Designing a minibinder against a plant yippee-like protein

The target is Protein yippee-like, from Viridiplantae.

Target sequence: MGRPFYEWLEGRCYACKMCHCNLASATELVSRQFHSKHGRAYLFNTAVNLSSGPREERMMTTGLHVVCDVYCSKCMWPVGWKYELAYEKSQKYKEGKVILERACVVDINTASSSSDDDEMQDQIGQEGAETDSDDY

Starting binder sequence: MKKIDPSEFTKEEQEAILLMLEEILKHGGLNSDVVLDGVTPEQFKVFKKVVKKLKLKDKESIRKYFEYLKKIFKNQ

The predicted pose of the binder on its target:
């Protein structure tokens, strides 16, 4: 059962929105409390099938970091960044971990149970809250 | 409540301070990051000095000082 060309992930995972290449297992999810300028972002312990851009220093709300952008290896769509270095001691737990932006991924289950989990677990209340926050 | 003299900061520094406090309050602080375009390391150093001077440690103190700083930077 070798890889044809990309790592296979079993169970619930997050995949590239553009080409559906699997990028991270849901079991590697560390936090959903991250944000980029494009909205929510998810922090993972590890991810697969990513290509990295150059290392860059970036100022964040928690201080200076060195990161590299990460791209889906299959289609080269940008999907997030990897923390290479955190200058603040309290932020060092991020080093080596990967951010995937919510807007760049889809939540899938490679088994057959994802349809109800995706819709129900998607915090329909939060999406409903966005609908509820419609001006009426 | 400790005071800050707004004239110690340029307009750009004042805006960076407010931006960083606002983002911290929006995201619950410790476990979220937002990349900040246009905030320099020098501006972040100024922000850290303000945090240290005002002893901002918890969300309640950050919220109180955010409202205070908004007022004094606006009314100068």
């Amino acid at each position: 059962m070798g890889r044809p060309f990309y790592e296979w992930l079993e169970g619930r995972c997050y995949a590239c929105k553009m080409c559906h290449c699997n990028l991270a297992s849901a079991t590697e999810l560390v936090s959903r409390q991250f944000h980029s300028k494009h909205g929510r972002a998810y922090l993972f312990n590890t991810a697969v099938n990513l290509s990295s851009g150059p290392r860059e220093e970036r100022m964040m709300t928690t201080g200076l970091h060195v990161v590299c952008d990460v791209y889906c290896s299959k289609c080269m769509w940008p999907v997030g960044w990897k923390y290479e270095l955190a200058y603040e001691k309290s932020q060092k737990y991020k080093e080596g971990k990967v951010i995937l932006e919510r807007a760049c991924v889809v939540d899938i289950n490679t088994a057959s149970s994802s349809s109800d989990d995706d819709e129900m677990q998607d915090q329909i209340g939060q999406e409903g809250a966005e609908t509820d926050s419609d001006d009426y | 409540m400790k005071k800050i003299d707004p004239s110690e900061f340029t307009k750009e520094e004042q805006e960076a301070i407010l931006l960083m406090l606002e983002e911290i309050l929006k995201h619950g602080g410790l476990n979220s990051d937002v990349v900040l375009d246009g905030v320099t390391p020098e501006q972040f150093k100024v922000f850290k000095k303000v945090v240290k001077k005002l002893k901002l440690k918890d969300k309640e103190s950050i919220r109180k000082y955010f409202e205070y700083l908004k007022k004094i930077f606006k009314n100068q």

Every structure and every verdict on binding here comes from computation, not from experiment.

The first mutant combines D33Y and L36M, and the modelled interaction gets weaker. Both positions lie in a binder loop. In the starting design, D33 forms a salt bridge with target K94 and hydrogen bonds to target T62 and Y83, while L36 rests against target M60 and T61. The mutant cannot be placed reliably on the target. Tyrosine lacks the charge that pairs with lysine, a plausible cost, though L36M may contribute.

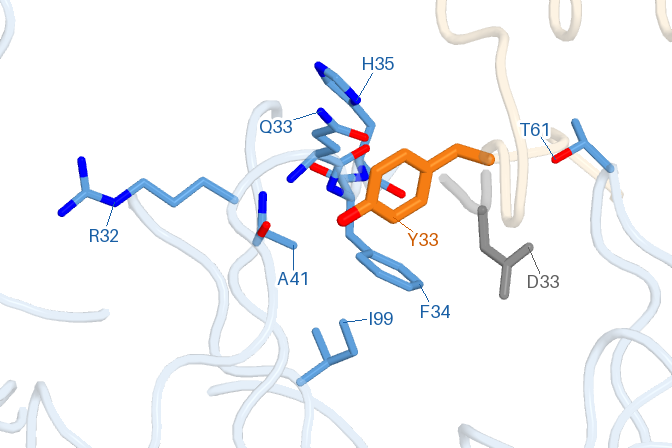
D33Y, overlaid on the earlier pose near target F34, H35 and T61, with the old side chain gray, the new one orange and target residues blue. The close-ups each come from a single predicted structure, whose polar contacts are dashed; the text follows the consensus of the predictions, so the two can differ.

S32N with V34W is predicted to be damaging. In the same loop, binder S32 only grazes the target, while V34 makes backbone hydrogen bonds with target T61. No dependable bound structure emerges. Tryptophan could keep those bonds in principle, but its bulk may disturb the loop shape they require.

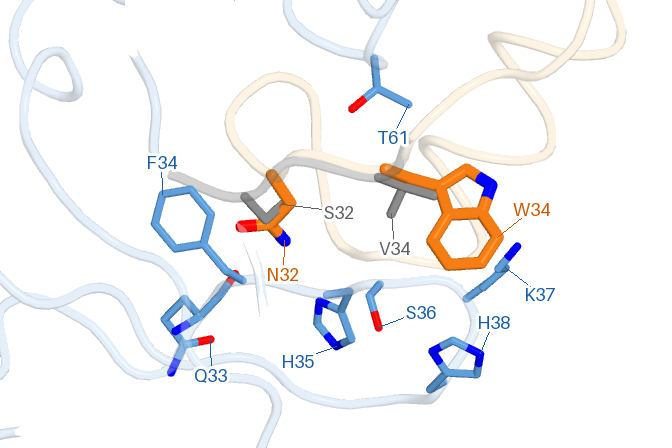
V34W and S32N beside target Q33, H35, K37 and T61.

With S32T and F44M, the modelled interaction weakens. Binder F44, on the second helix, lays its ring against target M59, T62 and G63. The mutant's placement is uncertain. Flexible methionine may fill this spot less well than a flat ring, although branching at position 32 could also matter.

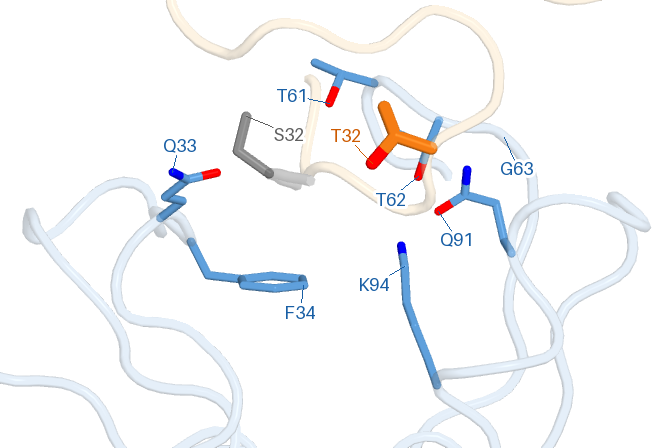
S32T, overlaid on the earlier pose near target Q33, T61, T62 and K94.

The pair E23D and F44H is predicted to be damaging. Binder E23, on the first helix, has no lasting target contact, whereas histidine replaces the contacting ring of F44 with a smaller, more polar one. Aspartate is also less suited to helices than glutamate. With no reliable pose to inspect, the contacts cannot tell us which mutation matters.

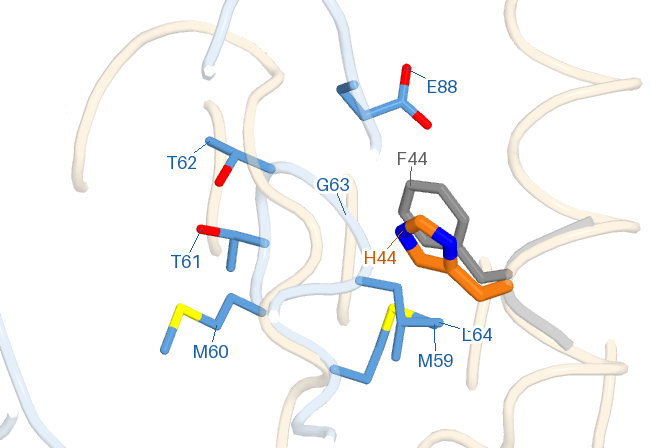
F44H, overlaid on the earlier pose near target M59, T61 and G63.

M20I together with P41V makes the modelled interaction stronger. Binder position 20 has no persistent target contact before or after. On the second helix, P41 touches target M59, and V41 reaches target L64 as well; binder F44 also gains contact with target T61. Valine plausibly suits this hydrophobic patch, though M20I could help from within the binder. Both mutations carry forward in the best design so far.

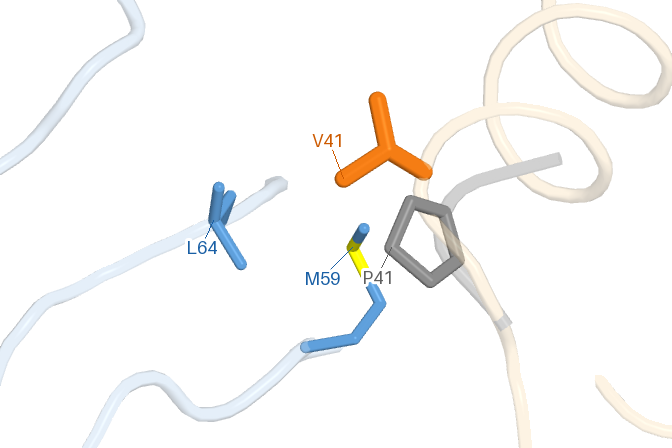
P41V beside target M59 and L64.

For E23Y with V34A, the modelled interaction gets much weaker. Binder E23 only brushes target T61, but V34 lies against target H35 and bonds to T61 through its backbone. The mutant finds no convincing placement. Alanine offers less surface and favors an extended backbone less than valine does. Both larger and smaller replacements have now fared poorly, suggesting a need for valine's shape, though neither was tested alone.

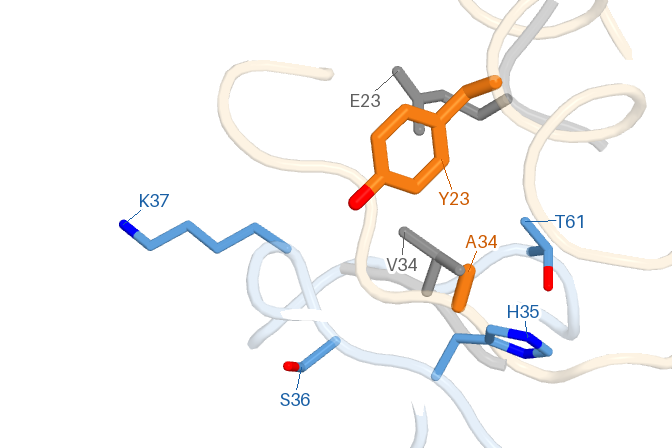
V34A and E23Y near target H35, S36, K37 and T61.

L36S plus F44Y is predicted to be very damaging. Binder L36 makes a backbone hydrogen bond with target M59 and nestles against M59, M60 and T61, while binder F44 covers target M59, T61 and G63. The mutant's binding mode is unresolved. Serine gives up most of leucine's nonpolar surface, and tyrosine's hydroxyl may need room that is not available.

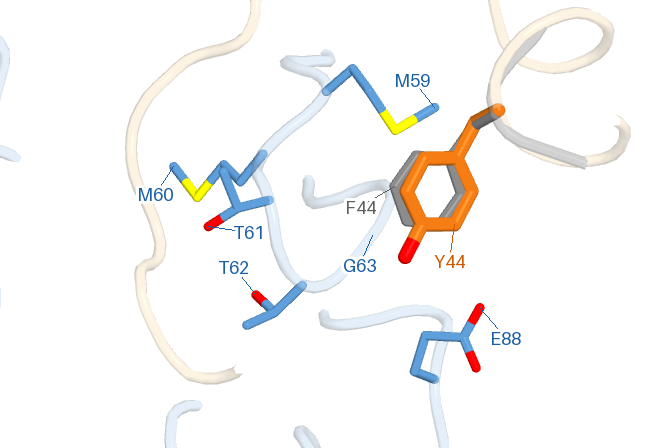
F44Y, overlaid on the earlier pose near target M59, T61 and G63.

Changing the same positions to L36Y and F44A also weakens the modelled interaction greatly, and no trustworthy pose results. Alanine removes the ring that covers target M59 and G63, while tyrosine puts a wider, rigid group in leucine's place. Extra bulk at one position apparently does not make up for its loss at the other.

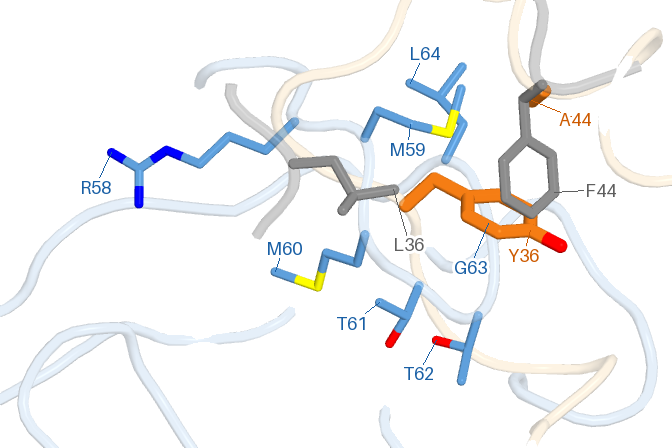
L36Y and F44A, overlaid on the earlier pose along target R58 to L64.

Next come I24L and F44I, predicted to be strongly damaging. Binder I24, on the first helix, touches target T61, as does F44. Both replacements remain hydrophobic, yet the mutant has no well-defined position on the target. Shape therefore seems to matter on at least one side of T61, beyond simple hydrophobicity.

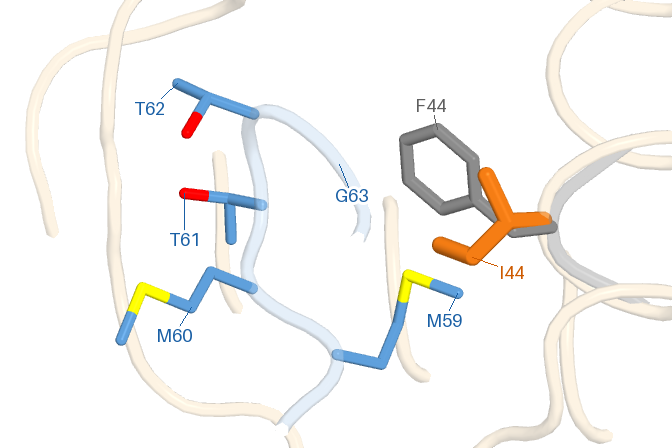
F44I, overlaid on the earlier pose along target M59 to G63.

The modelled interaction gets weaker with H27T and K48Y. Binder H27, on the first helix, leans against target H35, and K48, on the second, forms a salt bridge with target E88. Threonine has less reach and tyrosine has no positive charge, so either could be costly. The complex is too uncertain to separate them.

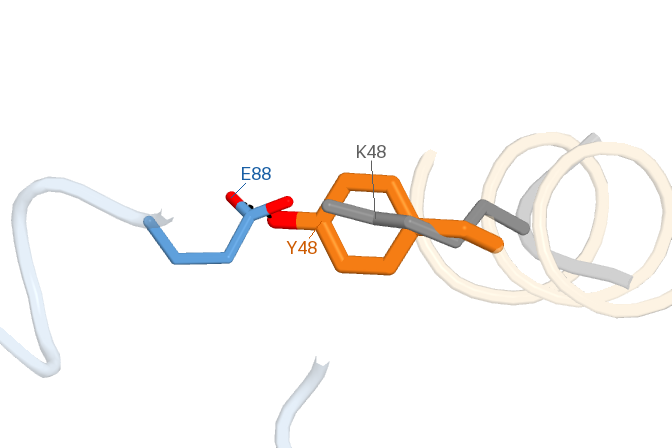
K48Y near target E88.

V35G with L36K is predicted to be highly damaging. Binder V35 sits against target R58 and M60, next to L36 and its contacts with target M59 to T61. No credible pose is found. Glycine removes a side chain and loosens the backbone, while lysine brings a charge toward the methionines. Together they probably undermine the loop's nonpolar grip.

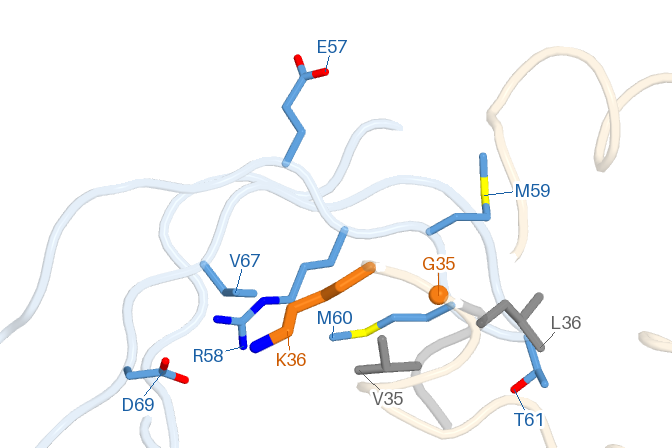
L36K and V35G, overlaid on the earlier pose near target R58, M59, M60 and T61.

The combination of N31S and F44H is predicted to be advantageous. Binder loop position 31 remains only lightly engaged, near target Q33 and now T62. H44 keeps the ring contacts with target M59 and G63 and adds hydrogen bonds to the backbone of target M60 and T61. Histidine can thus cover the surface and satisfy polar groups, which phenylalanine's ring cannot do together. Yet F44H fared worse alongside E23D, before M20I and P41V were present, so any benefit seems to depend on context, and N31S may share the credit. Both mutations join the best design so far.

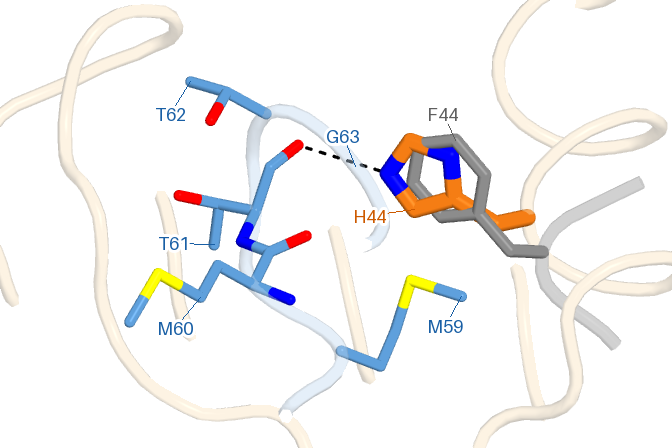
F44H beside target M59, M60, T61 and G63.

D33E and L36F make the modelled interaction far weaker. Binder E33 retains aspartate's salt bridge with target K94 and its hydrogen bonds to target H35, T62 and Y83, and it now touches target W81. Binder F36 keeps the backbone bond with target M59 but loses close packing against that residue. The binder shifts, and its V34 loses contact with target S36. The larger side chains may displace the loop, though these modest contact changes do not fully explain so large a drop.

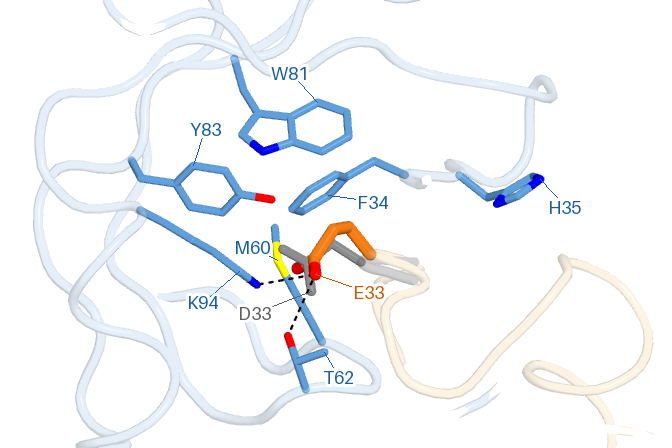
D33E near target T62, W81, Y83 and K94, with the old binder overlaid on the new pose.

With S32D and D33G, the modelled interaction gets much stronger. The binder's acidic group moves one position along the loop. Where S32 offered a backbone hydrogen bond to target T61, D32 takes over much of D33's role: the salt bridge with target K94, the hydrogen bond to target T62 and the backbone pairing with target H35. It also touches target F34. G33 only skims the surface, and the bond to target Y83 is gone.

Elsewhere, binder S31 gains a hydrogen bond to target H35 and binder E23 a salt bridge with target K37, while binder I24 and L36 lose contact with target T61 and M59, respectively. Glycine's flexibility may let the loop settle better while aspartate preserves the charge pair. The two mutations carry forward together in the best design so far.

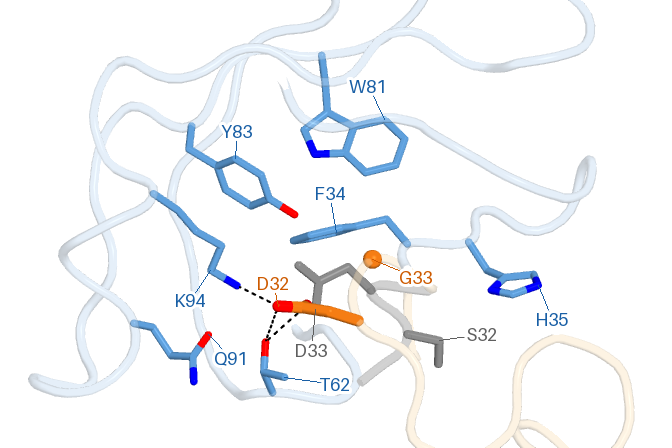
D33G and S32D near target F34, H35, T62, Y83 and K94.

The mutant carrying D32Y and V35D is predicted to be severely damaging, and it cannot be positioned with confidence. Tyrosine removes the binder charge that pairs with target K94, echoing D33Y. Aspartate replaces the valine lying against target R58 and M60. Although an acid might attract arginine, it is probably a poor neighbor for methionine.

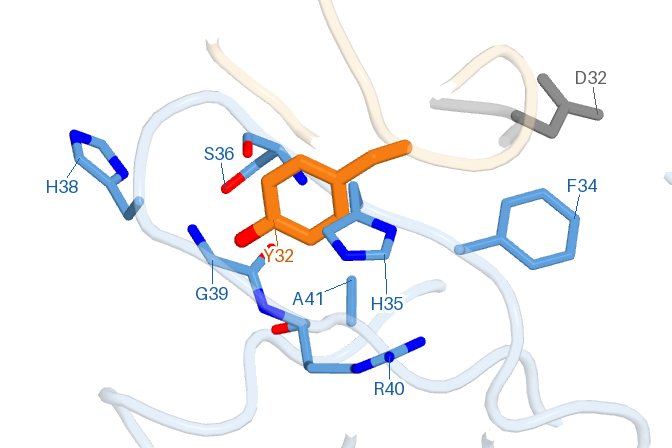
D32Y, overlaid on the earlier pose near target F34, H35 and S36.

L30F with F47H leaves the modelled interaction much weaker. Binder L30, in the loop, and F47, on the second helix, only graze target T61, and neither replacement holds a target contact. Binder L36 regains target M59, but binder E23, H27 and V34 all lose their contacts with target K37. The effect looks indirect: the original side chains may support the binder's own fold and so position the loop.

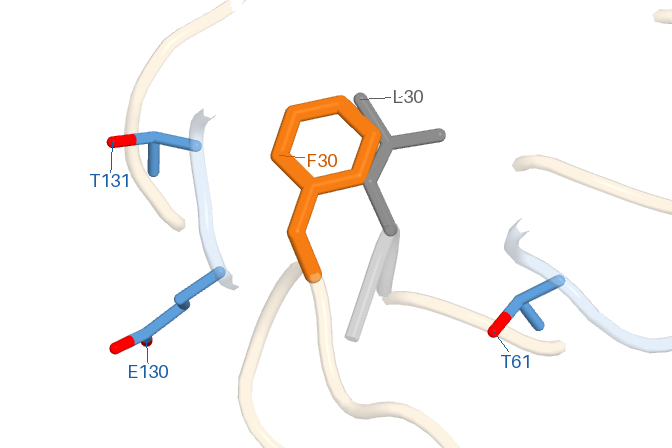
L30F with target T61, E130 and T131.

E13Q paired with V35P is predicted to be very damaging. Binder position 13, on the first helix, has no sustained target contact in either form. P35 still touches target R58 but loses target M60 and the backbone hydrogen bond to target K37, consistent with proline having no amide hydrogen. Binder V34 loses its backbone pairing with target H35, S31 its bond to target Q33, and E23 its salt bridge. New contacts, including a hydrogen bond from binder D32 to target Y83, evidently do not compensate. Proline is the likelier cause.

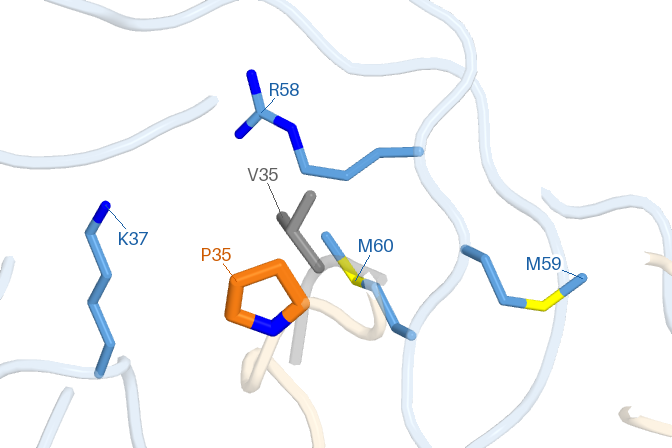
V35P beside target K37, R58, M59 and M60.

Under G28T and V35Q, the modelled interaction gets weaker. Binder T28, on the first helix, touches target H35 more fully than glycine does. Q35 keeps target R58 but, like proline, loses target M60 and the backbone bond to target K37. The binder gains contacts with target M59 and T61 while losing others with Q33, S36 and K37. Glutamine does have an amide hydrogen, so valine's compact, branched shape may itself help hold the loop in place, though G28T could also contribute.

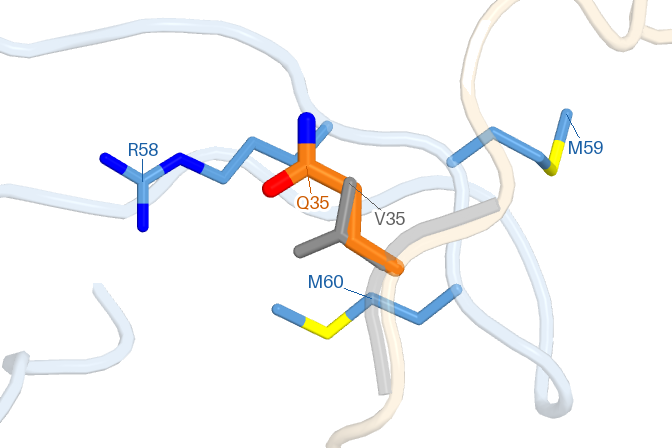
V35Q beside target R58, M59 and M60.

The best design overall carries M20I, N31S, S32D, D33G, P41V and F44H. Its modelled interaction is much stronger than the starting design's, and its interface is predicted with confidence.

Final binder sequence: MKKIDPSEFTKEEQEAILLILEEILKHGGLSDGVVLDGVTVEQHKVFKKVVKKLKLKDKESIRKYFEYLKKIFKNQ

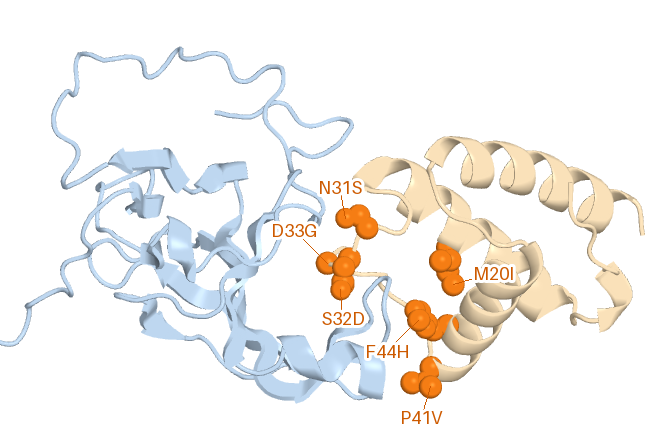
The whole final complex, with the target pale blue, the binder pale orange and side chains that differ from the start shown as orange spheres.

The predictions favor a binder whose loop pairs its backbone with target H35, K37, M59 and T61. That loop does best with an aspartate reaching target K94 and T62, preferably at binder position 32 with glycine at 33, and it accommodates a small hydrogen-bonding serine at 31. Binder V34, V35 and L36 supply moderately sized, branched nonpolar side chains against target H35 to K37 and R58 to T61. Binder V39 and V41 cover target M59, and histidine at 44 combines ring contact with hydrogen bonds to the target's M60 to G63 backbone. Acidic binder residues E23 and D37 pair with target K37.

The predictions disfavor replacing the loop aspartate with tyrosine, putting aromatic, charged or very small residues at binder positions 34 to 36, and placing proline or glutamine at 35. Nonaromatic residues and tyrosine at 44 also fare poorly, and binder L30 and F47 seem worth keeping despite their slight contact with the target. Because every mutant changes two positions, these preferences are inferences from pairs, not the isolated effects of single residues.